Mutating a minibinder against a Flavobacterium protein

The target is the large polyvalent protein associated domain-containing protein from Flavobacterium.

Target sequence: MAYITTEAVKEMRNQLKQLYPLKQGWKFSVTREHYSSVRCCILQAPIELRQDANKEYESVNHFWLESHYKDFPAIQEVLKKVAGVLNQDNYNNSDLMTDYHDVGHYITLKVGDWDKPFTIKA

Starting binder sequence: SREFRERLRDIYEAVAYYEGKYDADEYRNFMGNVYFHFSGLLKRFGVEDPELSRLLRMALEISFLESDAEVYRRYRELVREFRRYLEEN

All structures and mutation effects here come from computer predictions, and none has been measured.

What does D25H/S63M do to the starting binder?

Prediction: The candidate underperforms in silico. Binder residues D25 in helix 2 and S63 in helix 3 only graze the target, D25 at S59 and S63 at N61 and W64. The mutant has no reliable modelled pose. Larger side chains may crowd these edges, but neither mutation can be singled out. The starting design remains the running best.

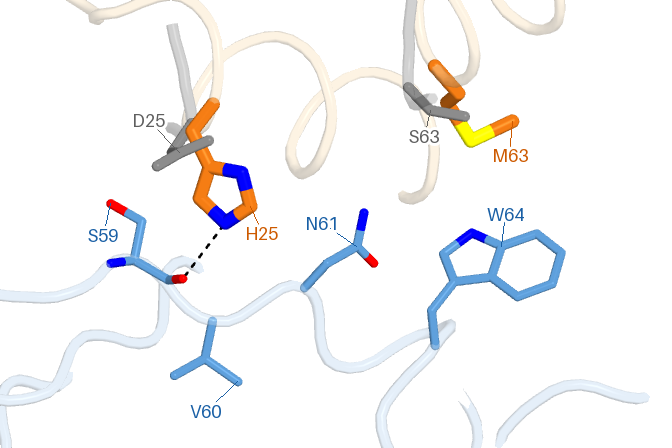
Binder mutations D25H/S63M near target S59, N61 and W64, with old side chains in gray, new ones in orange and target residues in blue. Here and below, any dashes link polar atoms that lie close in one sampled model; the discussion ignores those that don't recur across predictions.

How does D25E fare on its own?

Prediction: It is predicted to be tolerated, with no real change. Glutamate keeps the negative charge and reaches farther, turning a faint touch on target S59 into packing. That closer contact brings no evident benefit, so the running best keeps D25.

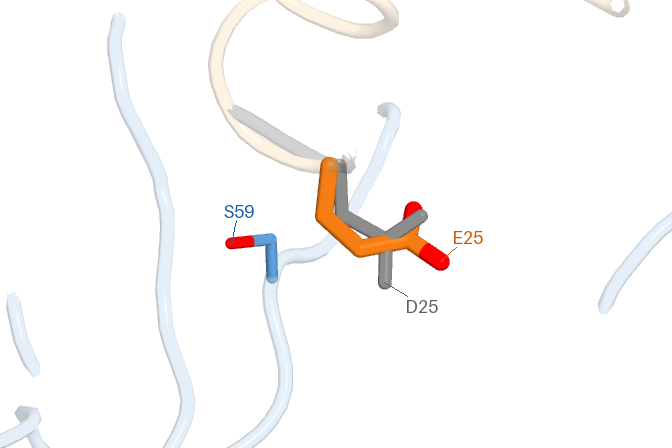
Binder mutation D25E beside target S59.

What happens with D23S/V34W?

Prediction: This is a predicted loss. Binder D23, in the loop before helix 2, lies loosely against target Y57, S59 and K110, while binder V34 in helix 2 brushes target Y106. The candidate cannot be placed with confidence and is dropped. Serine removes a negative charge near a lysine, and tryptophan may be too bulky for the space.

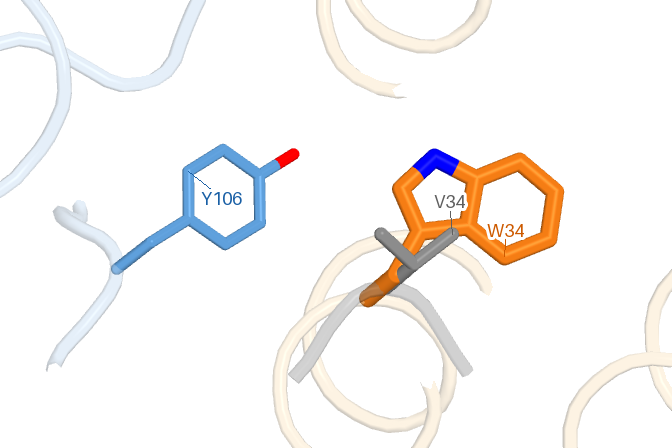
Binder mutation V34W beside target Y106.

Does A14F/F36I change the outlook?

Prediction: The pair is expected to reduce affinity. Binder A14 in helix 1 rests on target Y106, and binder F36 in helix 2 rests on target F63. The new pose is uncertain. A phenyl ring may not fit where a methyl group sits, and isoleucine, which branches close to the backbone, may suit the other site poorly. Neither is kept.

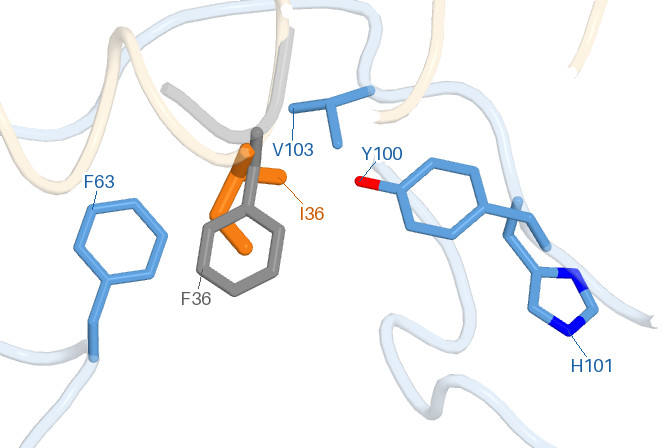
Binder mutation F36I with target F63, Y100, H101 and V103.

What about R7H/R28Y?

Prediction: In silico, it underperforms the running best. Binder R7 in helix 1 skims target M1, and binder R28 in helix 2 skims target N61. Swapping these flexible, charged side chains for rings leaves no dependable pose, which such light contacts do little to explain. Both arginines stay.

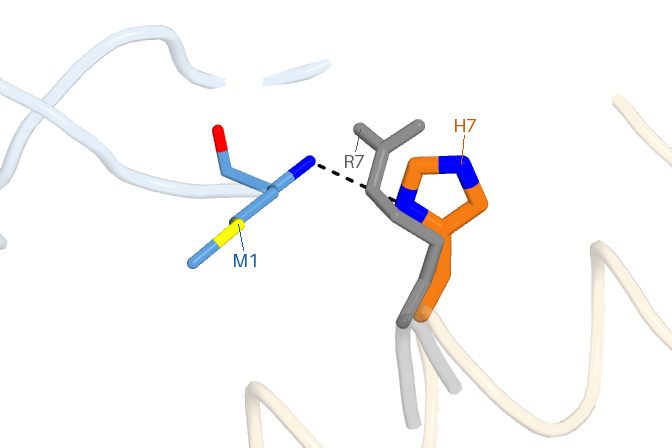
Binder mutation R7H beside target M1.

How does helix 2 respond to D25F/F30E/F36A?

Prediction: The combination is predicted to be damaging. Binder F30 and F36 lie against target Y106 and F63 respectively, while binder D25 only grazes target S59. No convincing complex emerges, and the candidate is set aside. A charge at 30 and a much smaller side chain at 36 plausibly strip away hydrophobic packing, though the ring at 25 may also contribute.

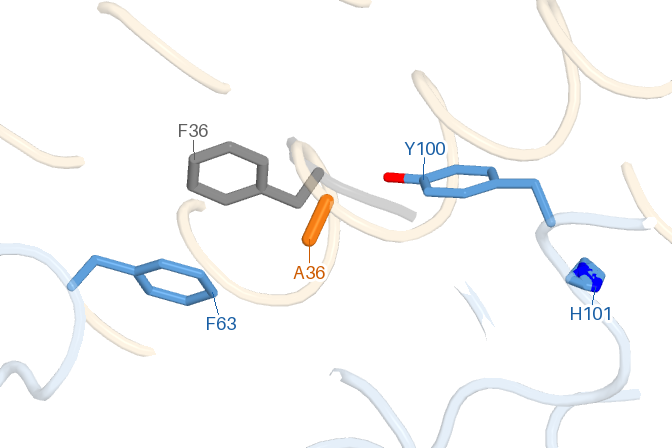
Binder mutation F36A with target F63, Y100 and H101.

What is the effect of E3L/N33G?

Prediction: The result is a predicted gain. Position 3 in helix 1 makes no steady target contact as either residue. In helix 2, binder N33 packs against target Y106 and hydrogen-bonds to the backbone of target I107, whereas glycine only brushes target F63 and Y106. Elsewhere, binder D23 gains a salt bridge to target K110, and binder R44 now leans on target Y100. Removing the side chain may let the helix settle differently, but E3L could also matter. Both mutations enter the running best.

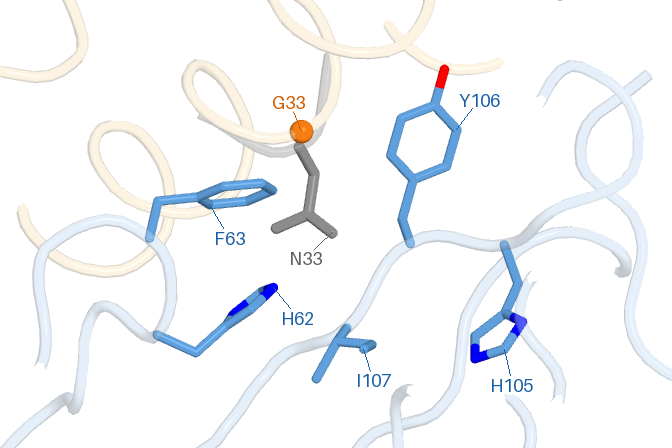
Binder mutation N33G with target F63, Y106 and I107.

What follows from G33L?

Prediction: It is expected to reduce affinity sharply. Glycine sits next to target F63 and Y106, and with leucine there the pose becomes unreliable. This single mutation suggests a tight space that admits glycine or the original asparagine but not a bulkier hydrophobic group. G33 stays.

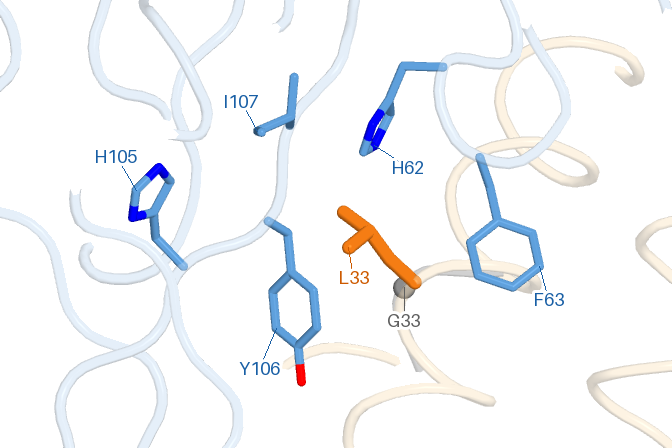
Binder mutation G33L with target F63, Y106 and I107.

Where does R7K/R28S/S63D lead?

Prediction: It leads to a large predicted loss. In the running best, binder R7 packs against target M1, while binder R28 and S63 lightly touch target N61, with S63 also near target W64. The candidate lacks a trustworthy pose and is discarded. Lysine may pack less well, and the other mutations make the binder more negative, but the cause is unresolved.

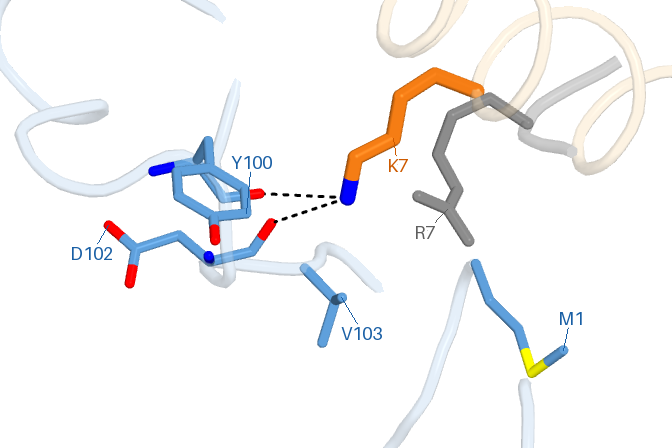
Binder mutation R7K with target M1, Y100, D102 and V103.

How does F36L compare with the running best?

Prediction: It outperforms it in silico. Leucine packs against target F63 just as phenylalanine does, so this helix 2 position does not need an aromatic ring. The contact partner is unchanged, and a better fit of the smaller hydrophobic side chain is only an inference. The earlier isoleucine and alanine came with other mutations, so they offer no clean comparison. F36L is carried forward.

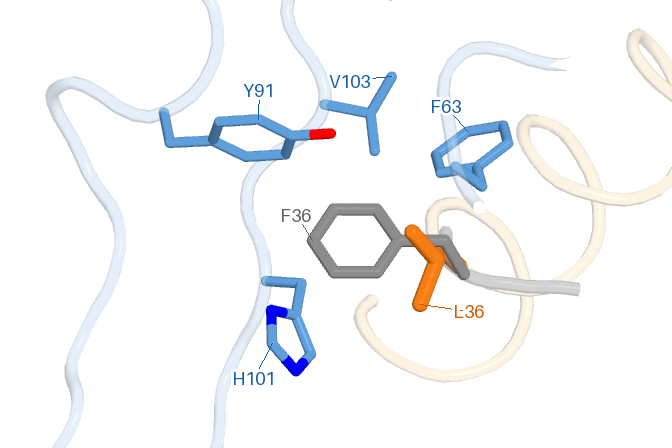
Binder mutation F36L with target F63, Y91, H101 and V103.

What does E13D do in helix 1?

Prediction: The predicted effect is neutral. Binder E13 hydrogen-bonds to target Y35, while the shorter aspartate only grazes target H34 and Y35. That bond therefore seems dispensable, although the running best keeps E13.

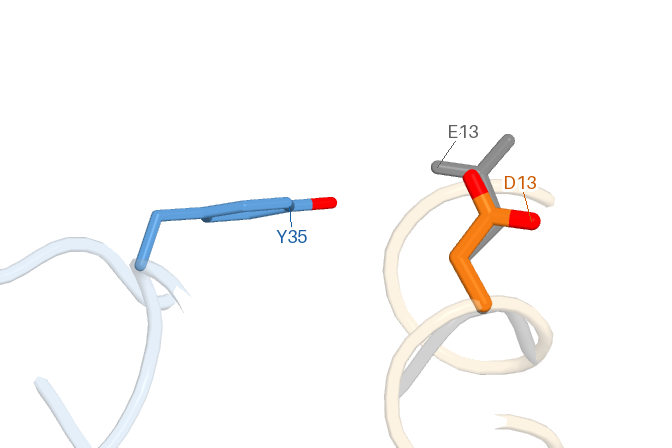
Binder mutation E13D beside target Y35.

How does I11S/G40A/F64Y perform?

Prediction: The candidate is predicted to be damaging. Binder I11 in helix 1 brushes target Y106, binder G40 in helix 2 brushes target Y100 and H101, and binder F64 in helix 3 packs against target W64. None of the replacements holds a steady target contact, and binder H37 loses its hydrogen bond to target Y106. The binder may shift slightly across all three helices. The mutations are not kept.

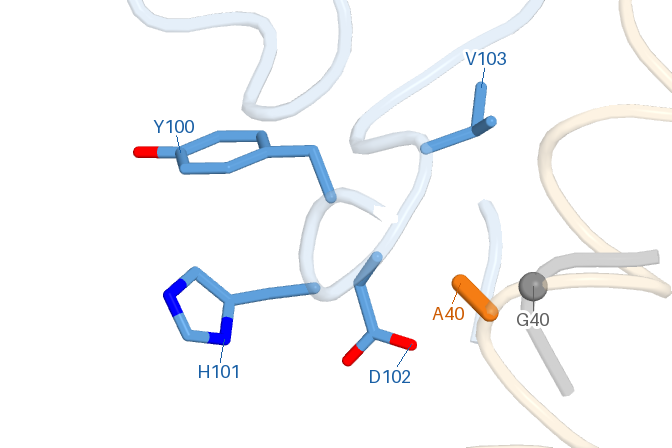
Binder mutation G40A with target Y100, H101, D102 and V103.

What comes of Y17D/E26M?

Prediction: The pair underperforms by a wide margin in silico. Binder Y17 in helix 1 lies against target H34. Binder E26 in helix 2 forms salt bridges with target R39 and K110, although it is also near the like-charged target D113. The mutant's placement is uncertain. Aspartate lacks the ring and methionine lacks the charge, and these losses probably outweigh any relief from repulsion. Y17 and E26 stay.

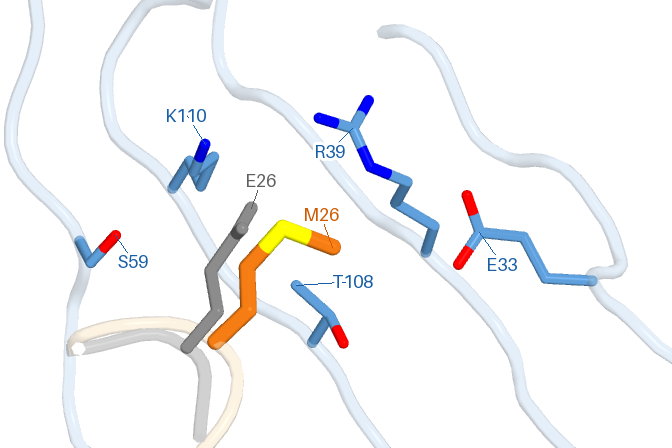
Binder mutation E26M with target R39, T108 and K110.

What does Y18R/D23E/G32A bring?

Prediction: It is expected to enhance affinity. In helix 1, binder Y18 packs against target E33 and hydrogen-bonds to target E33 and S37, whereas arginine bonds to target S36 and S37. The longer loop residue E23 trades the salt bridge to target K110 for packing and a hydrogen bond with target Y57. In helix 2, the methyl group of A32 turns a light touch on target F63 into packing.

Binder Y22 also settles against target E33, binder E26 is no longer close to target D113, and binder H37 stops packing on target V103. The credit cannot be divided among the mutations, and all three join the running best.

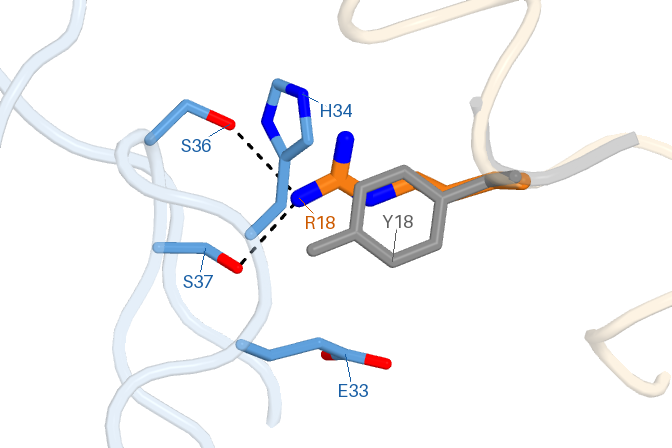
Binder mutation Y18R with target E33, H34, S36 and S37.

What happens with R18N/E23D?

Prediction: A large loss is predicted. Asparagine at 18 loses the hydrogen bonds to target S36 and S37 and finds no steady partner. Aspartate at 23 leaves target Y57 and returns to target K110. Binder Y22 loses its packing on target E33 and its bond to target T108, and binder E26 is again near target D113. The shorter side chains may lack the reach to hold this region in place, so R18 and E23 remain.

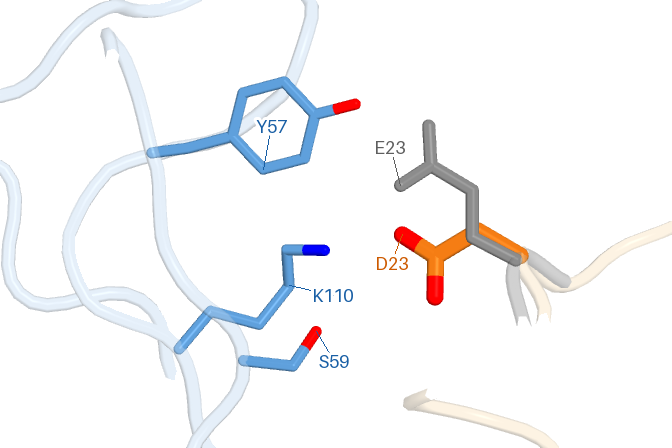
Binder mutation E23D with target Y57, S59 and K110.

How does Y17L/R18N/N29I fare?

Prediction: The set is predicted to be strongly damaging and is not adopted. Leucine at 17 still packs against target H34, but asparagine at 18 only grazes that residue and gives up target S36 and S37. In helix 2, isoleucine at 29 packs against target N61 and F63 but cannot make the hydrogen bond that asparagine forms with target H62. Binder Y22 again loses the same contacts with target E33 and T108. R18N appears in both candidates with this pattern, making it a suspect, though it is never tested alone.

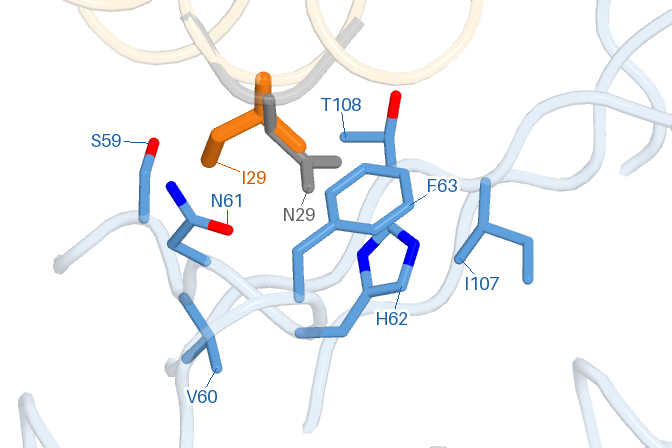
Binder mutation N29I with target N61, H62 and F63.

What is the result of D10I/F30N?

Prediction: Affinity is expected to fall steeply. Binder D10 in helix 1 rests on target M1, and binder F30 on target Y106. The candidate yields no credible pose and is dropped. As with F30E, a polar side chain replaces the ring, which suggests that hydrophobic packing matters here, although D10I may share the blame.

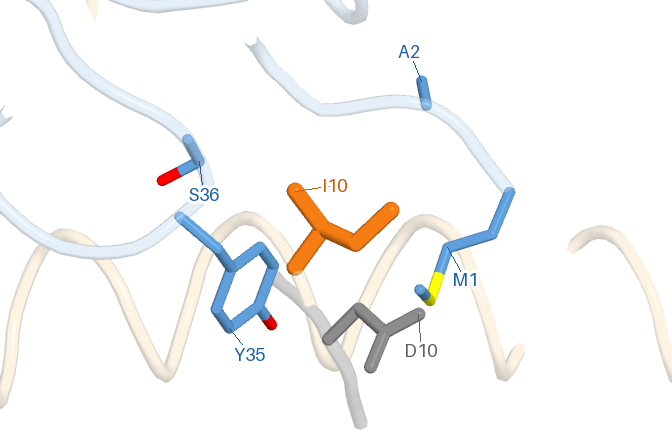
Binder mutation D10I with target M1, A2, Y35 and S36.

What does H37Y do in helix 2?

Prediction: It underperforms in silico. Binder H37 packs against target Y106 and hydrogen-bonds to target D102 and Y106. Tyrosine packs against target Y91, H105 and Y106 and bonds to the backbone of target H105, but gives up the histidine's hydrogen bonds. The compact polar ring apparently suits this site better than broader packing does, and H37 stays.

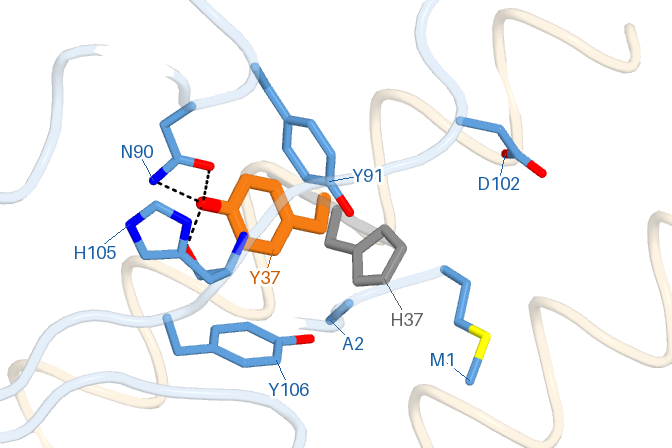
Binder mutation H37Y with target Y91, D102, H105 and Y106.

The overall best design carries E3L/Y18R/D23E/G32A/N33G/F36L. It far outperforms the starting binder in silico and has a confidently predicted interface.

Final binder sequence: SRLFRERLRDIYEAVAYREGKYEADEYRNFMAGVYLHFSGLLKRFGVEDPELSRLLRMALEISFLESDAEVYRRYRELVREFRRYLEEN

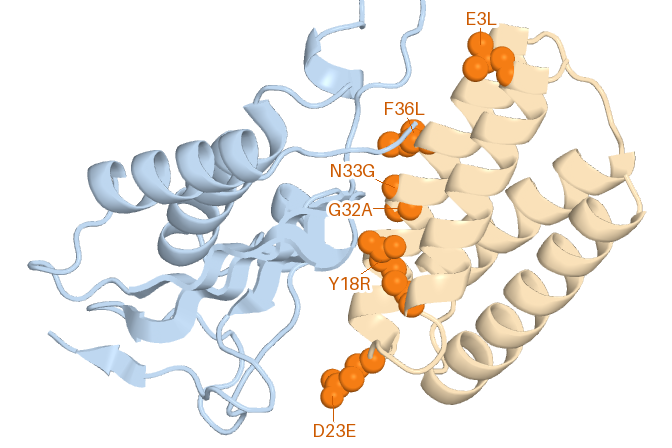
The final complex, with the target in pale blue, the binder in pale orange and side chains that differ from the start as orange spheres.

For this target, the predictions favor a close hydrophobic fit along binder helix 2. Phenylalanine at 30 and valine at 34 meet target Y106, alanine at 32 and leucine at 36 meet target F63, and glycine at 33 leaves room near both. Histidine at 37 supplies hydrogen bonds to target D102 and Y106. The single mutations give the firmest guidance: prefer leucine to phenylalanine at 36, and avoid leucine at 33 and tyrosine at 37.

Alongside that patch, the predictions favor polar side chains with enough reach, though this evidence comes from combined mutations. Binder R18 meets target S36 and S37, Y22 meets target E33 and T108, E23 meets target Y57, E26 pairs with target R39 and K110, and N29 bonds to target H62. Binder positions 13 and 25 accept either acidic residue. The modelled results caution against shortening 18 and 23 together, removing the charge at 26 along with the ring at 17, or making position 30 polar.